Interviewer: Let's open on the surface the binder covers: a greasy face, dotted with arginines, on a four helix bundle protein from a Gemmatimonadota bacterium. A 69-residue minibinder lies against it. Structures and outcomes alike are a prediction model's reading of that interface, not laboratory measurements. Here are the two starting sequences.

Target: MDRSFCGVGRTPCSRPAIRRLPPDERFSLAAQWRRAAYSVALNLAEGAARTSRANFRRHVDIARGSLDELESILELVRALDYLSESELQALRASRSNCAKMVAGLLRRLRDD

Starting binder: MEKLLKRLKEKDRRTVRVVPKKLKKASKRLRRSDDDDEEDVEAFEKAAESVLSFMVEIFVPIDELEEEE

Co-folded model of the target and the binder:
């Protein structure tokens, strides 16, 4: 066991590399990230308010596309060392589980 | 979950909490038949729970990124 895990259990995450970015780049990243995350939630909520399965499914599909965009953003976040590997793994697992559940919902909505 | 929700801005918290309620209402409204769609209800509930969990988890680092100033 000469190579230990980084972030064993409660090891706090450090964000040193992201702090070296100019403020404009940090705000642009945060804005893109927030927009994609809102798109997931708002399209699911908006779709759920529709009266037809087809309109609902269309909004859920938009939410799925935003989940795909979030995967690309997490790759950028990893390249910038904003989050630790354990934080990234947790977020990617949560995103992947969410994407699977949304895909299941799409399948249940498609038979019209 | 409530501790993570407290780290979110008020607008984000409201949006995250509404999604499960709207999906549950939609599952009841859009059922195909009386008893044949238990799998549909389960799919709606799983999607709602996973979205809630993911939104809480992802907004925290976004807010921290914005607060580095």
């Amino acid at each position: 066991m000469d190579r230990s895990f980084c972030g064993v259990g409660r090891t706090p995450c450090s964000r040193p590399a992201i702090r070296r970015l100019p403020p404009d780049e940090r705000f642009s990243l945060a804005a893109q990230w927030r927009r994609a995350a809102y798109s997931v939630a708002l399209n699911l909520a908006e779709g759920a308010a529709r009266t037809s399965r087809a309109n609902f499914r269309r909004h859920v599909d938009i939410a799925r596309g935003s989940l795909d965009e979030l995967e690309s953003i997490l790759e950028l976040v990893r390249a910038l060392d904003y989050l630790s590997e354990s934080e990234l793994q947790a977020l990617r697992a949560s995103r992947s589980n969410c994407a699977k559940m949304v895909a299941g919902l799409l399948r249940r909505l498609r038979d019209d | 979950m409530e501790k993570l929700l407290k780290r979110l801005k008020e607008k984000d918290r409201r949006t995250v909490r509404v999604v499960p309620k709207k999906l549950k209402k939609a599952s009841k409204r859009l059922r195909r038949s009386d008893d044949d769609d238990e799998e549909d209800v389960e799919a709606f509930e799983k999607a709602a729970e996973s979205v809630l969990s993911f939104m809480v988890e992802i907004f925290v680092p976004i807010d921290e990124l914005e607060e580095e100033e």

What meets what?

Designer: Two binder helices do most of the work. Helix 3 sets F44, F54, I58, I62 and L65 against greasy target residues such as W33, F56, L67, L70 and L105. Helix 2 adds V19, L23 and L30 near the target's A41, A45 and F56. Around this core, binder acids face target arginines: D12, D63 and E66 pair with R34, while E39 and D40 pair with R108. This design is the first template.

Interviewer: Take L65I first. What does the leucine do in the template?

Designer: L65 sits late in helix 3, against the target's R26, L29, A30, W33 and Y82, and its backbone hydrogen-bonds to Y82. The mutation brings no predicted gain or loss, so the template stays. I65 rests on W33, V77 and Y82, and its backbone bonds to R26 instead. Isoleucine is as greasy as leucine and about the same size, which probably explains the tie.

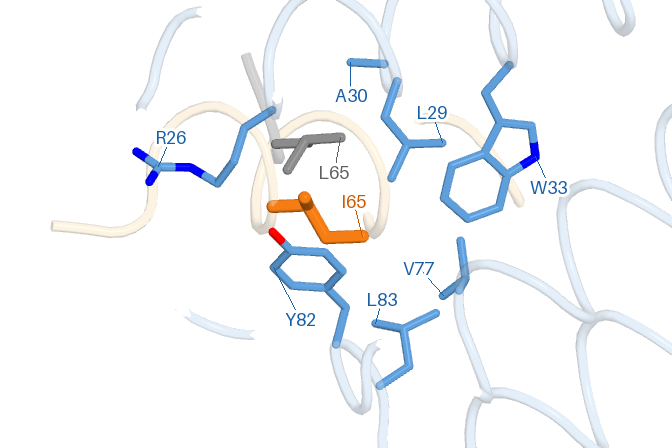
L65I in close-up, with the old side chain gray, the new one orange, and the target's R26, L29, A30, W33, V77, Y82 and L83 blue. Each close-up shows one of several predicted models, with close polar atoms joined by dashes; the discussion ignores those that don't recur across predictions.

Interviewer: Next come two mutations at once, D12E/F54D. What is at stake?

Designer: D12, in helix 2, has a salt bridge with the target's R34 and a hydrogen bond to Y38. F54, in helix 3, fills a pocket formed by L67, L70, S94, R95 and C98. The result is a large predicted loss, and the template is kept. The model can't settle on how the variant sits, so there are no new contacts to read. D12E keeps its negative charge, whereas F54D swaps a big greasy ring for a small charged group. I suspect F54D, but the pair doesn't separate them.

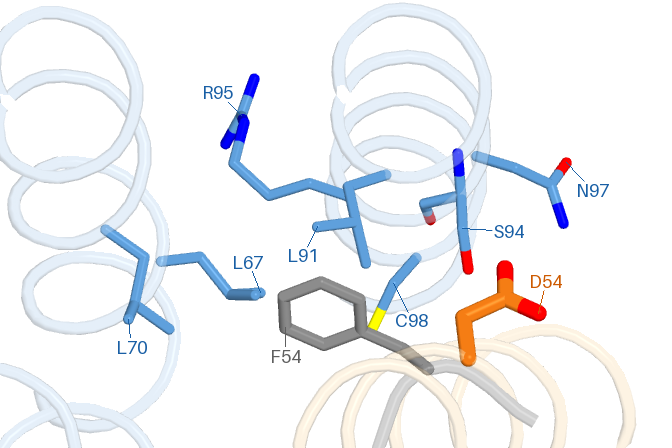
F54D in close-up, the variant laid onto the earlier design's pose, with the target's L67, L70, L91, S94, R95, N97 and C98.

Interviewer: And A47N/I62V?

Designer: Both are in helix 3. A47 is a small residue against the target's M101 and L105; I62 lies on W33 and R34. This variant is a predicted loss and goes no further. N47 gains hydrogen bonds to the backbone of M101 and V102, yet the binder shifts, and V62 only grazes C13, S14, R15 and R20. Losing I62's place on W33 may be what hurts, though either mutation could have caused the shift.

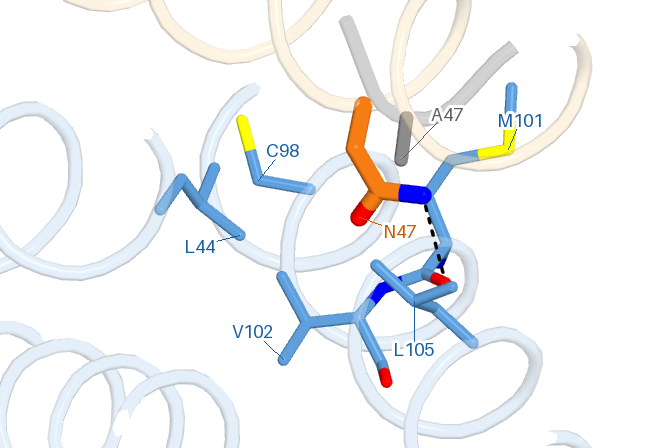
A47N in close-up, with the target's L44, C98, M101, V102 and L105.

Interviewer: Then A26G/V51S, which makes two side chains smaller or more polar.

Designer: A26, in helix 2, touches the target's A48 and F56. V51, in helix 3, touches L44 and C98. The pair gives a predicted gain and becomes the new template. G26 just brushes A48, and S51 now meets A41. Nearby, binder R29 reaches A49 and hydrogen-bonds to its backbone, and L23 picks up A45. Less bulk may let the helices settle better, but nothing here says which mutation matters.

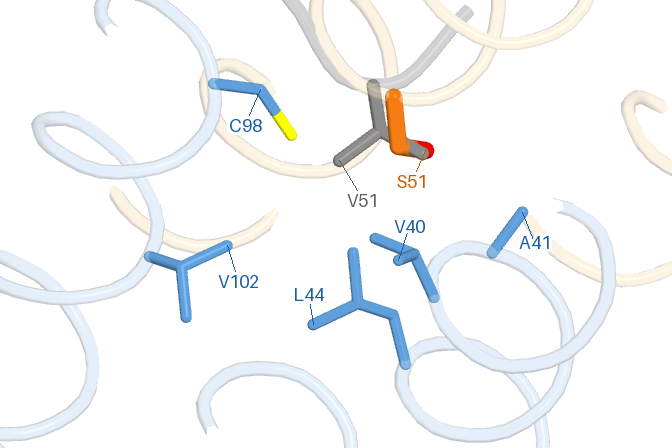
V51S in close-up, with the target's V40, A41, L44, C98 and V102.

Interviewer: Back to position 47, with A47L. Would more grease help?

Designer: In this template A47 sits against the target's M101 and V102. Leucine there brings a large predicted loss, so the alanine stays. The model finds no dependable arrangement for the variant. Leucine is much bulkier than alanine, and the likely reading is that this spot has no room for it.

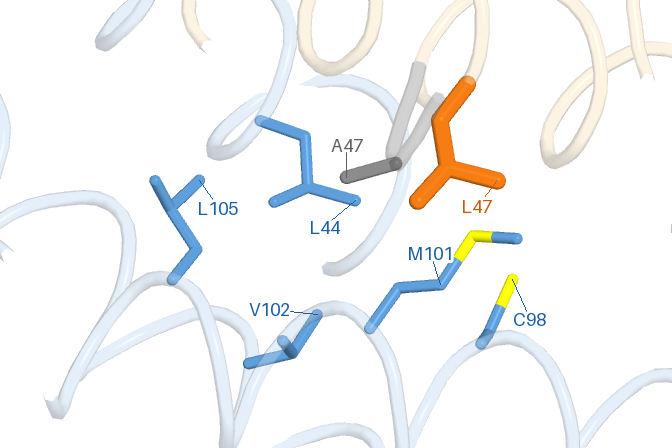
A47L in close-up, with the target's L44, C98, M101, V102 and L105.

Interviewer: What about E66I, which removes a charge?

Designer: E66, near the end of helix 3, has a salt bridge with the target's R34 and also touches F27 and A30. The model sees neither gain nor loss, and the template holds. I66 keeps only F27, while M1 and L4 of the binder move onto F27 as well. R34 has other acidic partners in the binder, which may be why losing one is affordable.

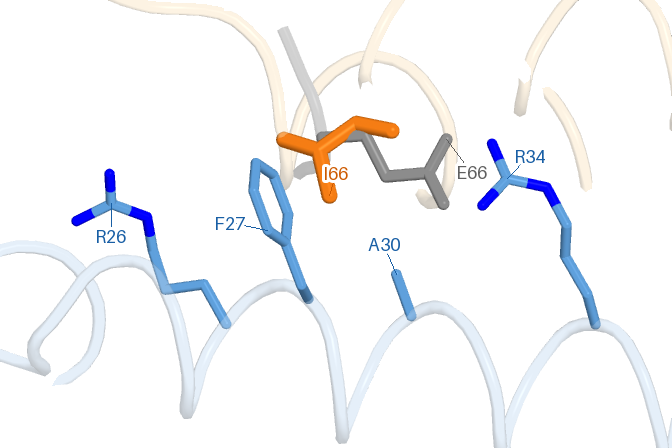
E66I in close-up, with the target's R26, F27, A30 and R34.

Interviewer: D36Y is in a loop, isn't it?

Designer: Yes, the loop joining helices 2 and 3, where D36 has no steady contact with the target. The variant is a predicted gain and becomes the template. Y36 lies against the target's R53 and F56, and the backbone of neighboring D35 hydrogen-bonds to R53. An aromatic ring suits both a phenylalanine and an arginine's long side chain, so the new contact is a plausible cause.

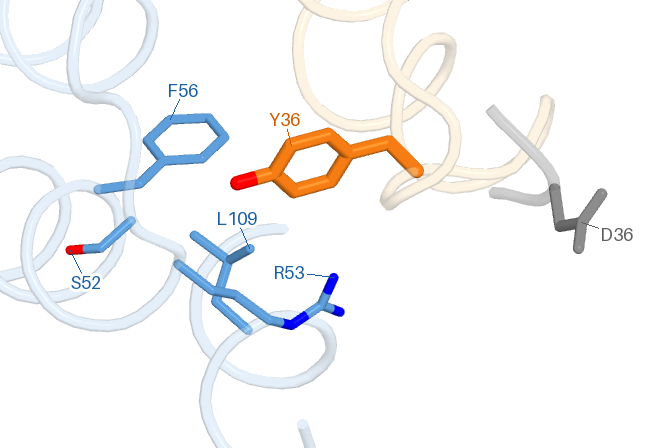
D36Y in close-up, the old binder laid onto the new pose, with the target's S52, R53, F56 and L109.

Interviewer: E57A trims a side chain to almost nothing. What did the glutamate hold?

Designer: A hydrogen bond to the target's S94, from helix 3. Removing it changes nothing in the prediction, and the template stands. A57 merely skims L91. That single polar bond seems to add little here.

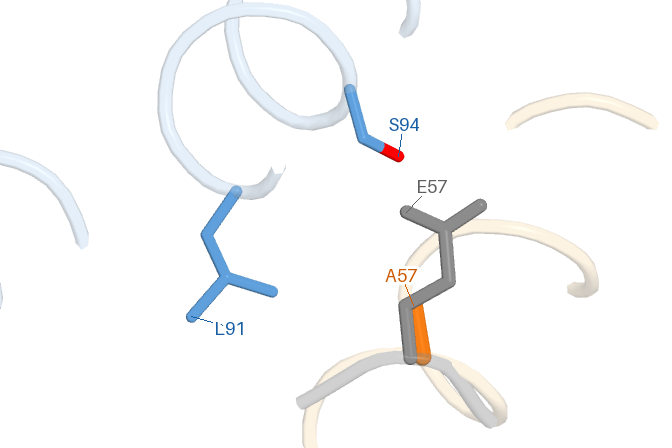
E57A in close-up, with the target's L91 and S94.

Interviewer: E39Q keeps the shape and drops the charge.

Designer: E39, at the start of helix 3, has a salt bridge with the target's R108. The variant comes out level, so the template doesn't move. Q39 still hydrogen-bonds to R108. With D40 close by to supply negative charge, the loss of one may simply go unnoticed.

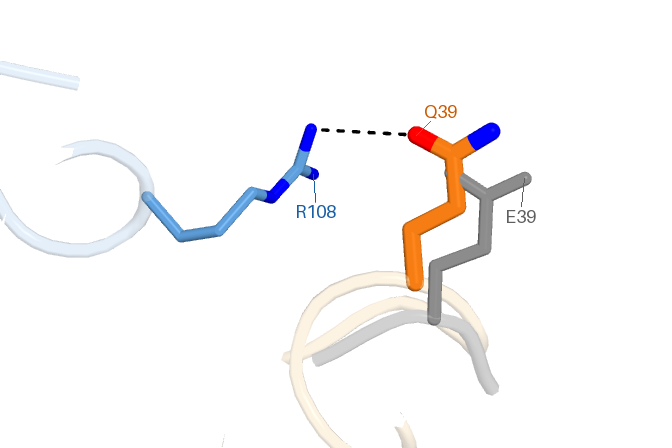
E39Q in close-up, with the target's R108.

Interviewer: F44P puts a proline in helix 3. What does the phenylalanine touch?

Designer: A greasy cluster on the target: L44, A48, F56 and L105. The mutation causes a large predicted loss and is dropped. No trustworthy pose remains. Proline removes the aromatic ring and also fits poorly inside a helix; either could be to blame.

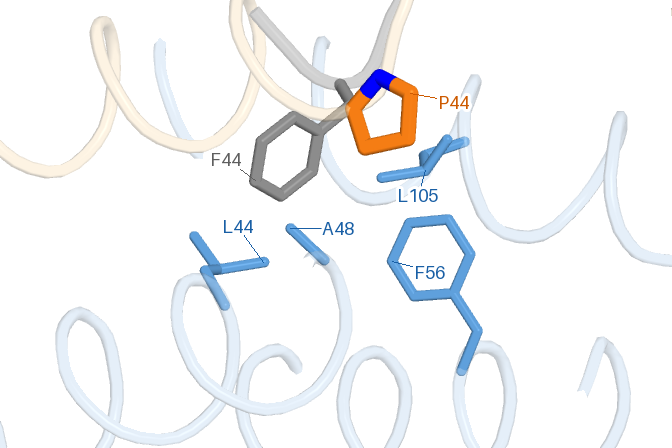
F44P in close-up, with the target's L44, A48, F56 and L105.

Interviewer: P61T goes the other way, taking a proline out.

Designer: P61, further along helix 3, rests on the target's W33 and L83, and its backbone hydrogen-bonds to Y82. P61T is a predicted gain, and it becomes the template. Oddly, T61 itself keeps only L83. Elsewhere V19 gains Y38 and K22 gains L42, while D12 loses its bond to Y38. The contacts don't explain the gain; perhaps the helix is better off without the proline.

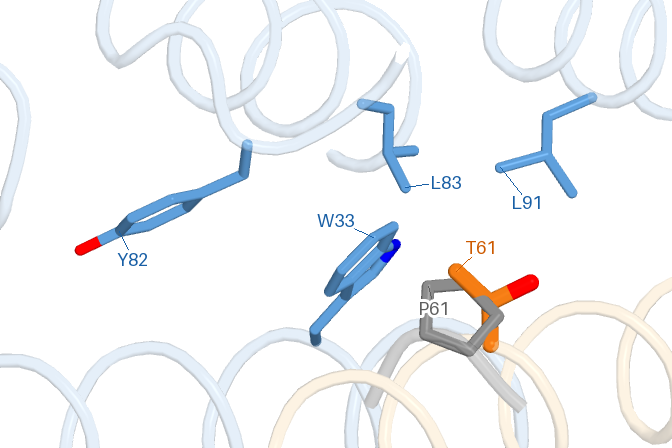
P61T in close-up, with the target's W33, Y82, L83 and L91.

Interviewer: Now E57V/L65V, two valines together.

Designer: E57 bonds to the target's S94, and in this template L65 touches only L83. Here the model predicts a loss, so neither valine is kept. V57 does rest on L91 and S94, but V65 hardly reaches L83. Valine is shorter than leucine, which may matter at 65, though the two mutations can't be told apart.

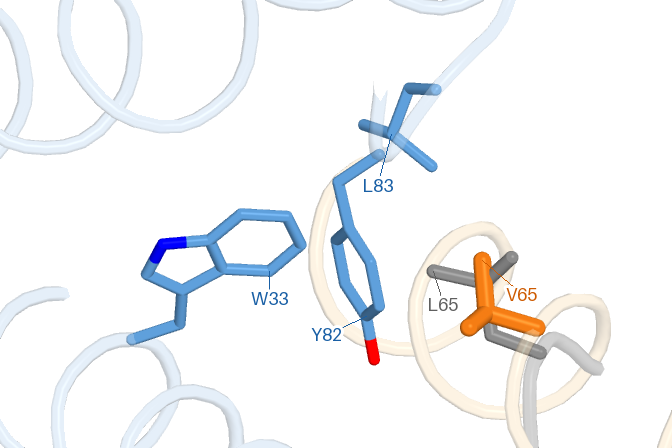
L65V in close-up, with the target's W33, Y82 and L83.

Interviewer: I62T tests position 62 alone. What is there now?

Designer: I62 lies on the target's A30, W33 and R34. Threonine is a predicted loss, and the template keeps its isoleucine. T62 touches the same three residues and even adds a hydrogen bond to R34, so the contact list doesn't explain the drop. A likely reason is that threonine is less greasy than isoleucine beside W33.

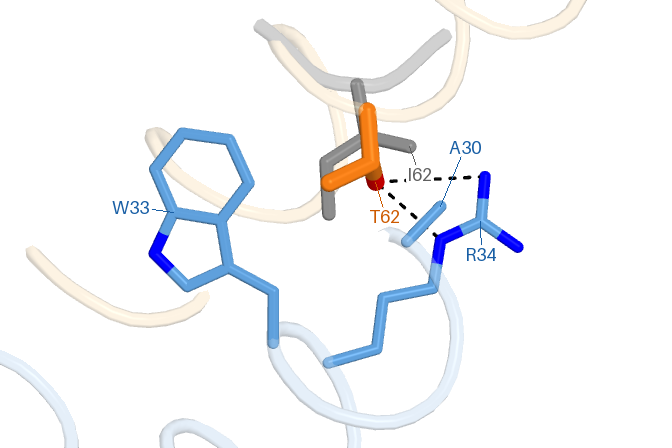
I62T in close-up, with the target's A30, W33 and R34.

Interviewer: And I62S/L65N, more polar still?

Designer: The old pair is I62 on A30, W33 and R34, and L65 on L83. Again there is a predicted loss, and the template is unchanged. S62 bonds to R34 but leaves A30, and N65 has no lasting contact with the target. Both swaps give up greasy surface, which probably counts against them, in shares we can't divide.

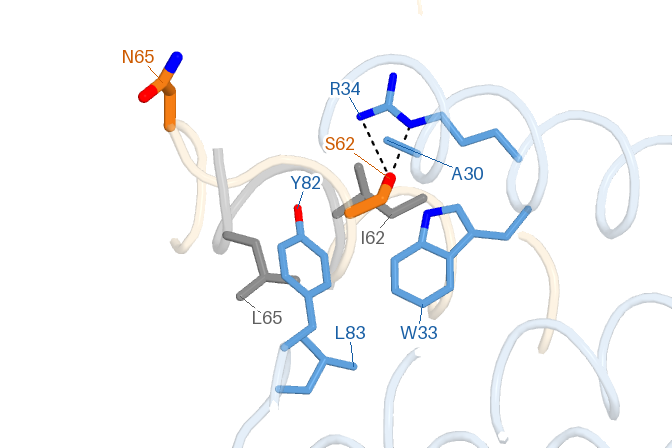
I62S/L65N in close-up, with the target's A30, W33, R34, Y82 and L83.

Interviewer: M55L looks gentler.

Designer: M55, mid-helix 3, sits on the target's A37 and Y38. The swap is neutral in the prediction, and methionine stays. L55 touches the same two residues. One greasy side chain replaces another of similar size, so a tie is reasonable.

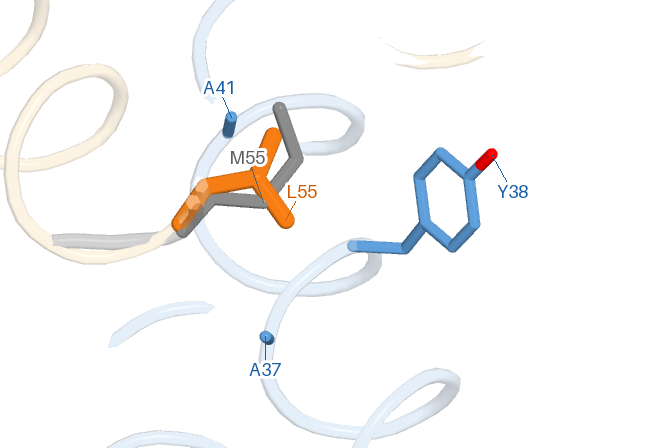
M55L in close-up, with the target's A37, Y38 and A41.

Interviewer: S50E adds both size and charge. Does the site accept it?

Designer: S50 touches the target's C98 from helix 3. The prediction shows no real change, so the template remains. E50 reaches C98 and M101. The longer side chain evidently finds space, but its extra contact isn't rewarded.

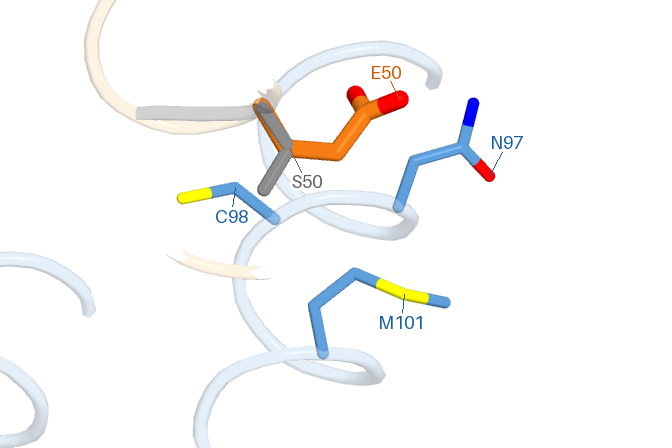
S50E in close-up, with the target's N97, C98 and M101.

Interviewer: F44P appears again, now on a template that carries T61. Does the background matter?

Designer: F44 still covers the target's L44, A48, F56 and L105. It is a large predicted loss once more, and phenylalanine stays. Again the model offers no pose to rely on. The same two suspects remain: the missing ring and a proline within a helix.

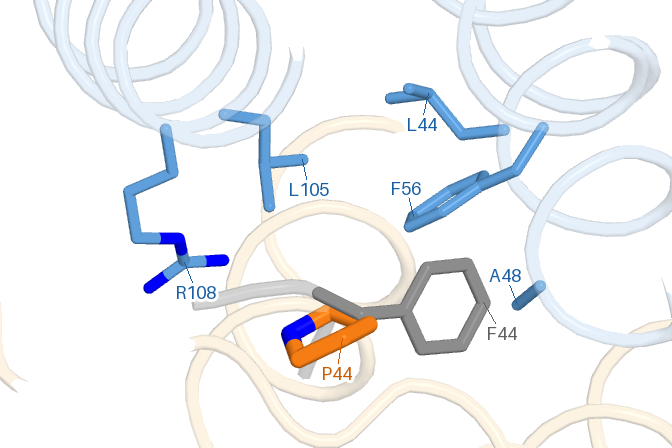
F44P in close-up on the later template, with the target's L44, A48, F56, L105 and R108.

Interviewer: And K46W, a lysine traded for a large aromatic?

Designer: K46 rests on the target's M101. The variant shows no predicted gain or loss and isn't carried forward. W46 meets M101 too, and nothing else. A bigger ring with no additional partner probably has little to offer.

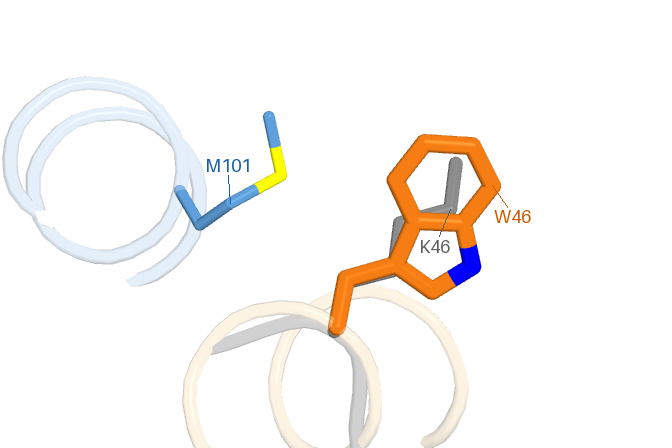
K46W in close-up, with the target's M101.

Interviewer: So which design ends up best?

Designer: The template that came out of P61T. It carries A26G, V51S, D36Y and P61T, and it is a large predicted gain over the starting binder. Whether it really binds is unknown.

Final binder: MEKLLKRLKEKDRRTVRVVPKKLKKGSKRLRRSDDYDEEDVEAFEKAAESSLSFMVEIFVTIDELEEEE

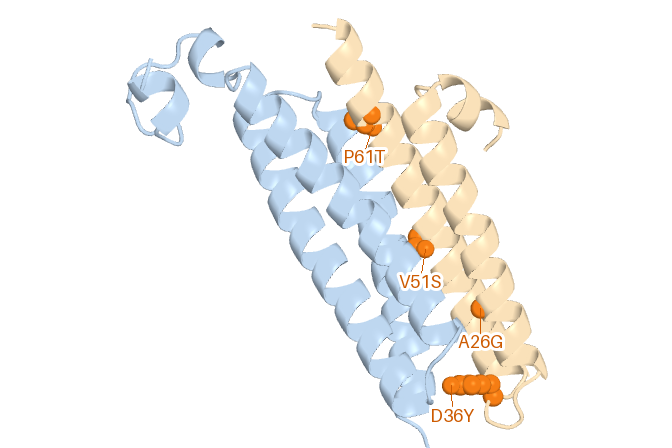
The whole final complex, target pale blue and binder pale orange, with the side chains that differ from the start as orange spheres.

Interviewer: What, then, does this target want from a binder?

Designer: The predictions favor a greasy strip along helix 3. Position 44 wants its phenylalanine against L44, A48, F56 and L105; proline fails there twice, and no other replacement is tested. Position 54 probably wants a large greasy ring too, though F54D was only seen alongside D12E. Position 62 favors isoleucine over W33: threonine alone loses, and the valine and serine variants, each paired with another mutation, lose as well. At 65, isoleucine matches leucine, while valine and asparagine appear only in losing pairs.

Interviewer: Where should side chains stay small?

Designer: At 47, beside M101 and V102, where leucine is a large predicted loss. Glycine at 26 and serine at 51 are favored as a pair, with the credit unassigned.

Interviewer: And the charges?

Designer: Acids suit R34 and R108, but the binder has several, and giving up the charge at 39 or 66 costs nothing in the prediction. In the loop, tyrosine at 36 is favored against R53 and F56. Threonine beats proline at 61, for reasons the contacts don't show. Positions 46, 50 and 55 accept the single swaps tried, as does 57 with alanine. What to avoid is proline at 44, bulk at 47, and polar replacements at 62, even those that gain a hydrogen bond.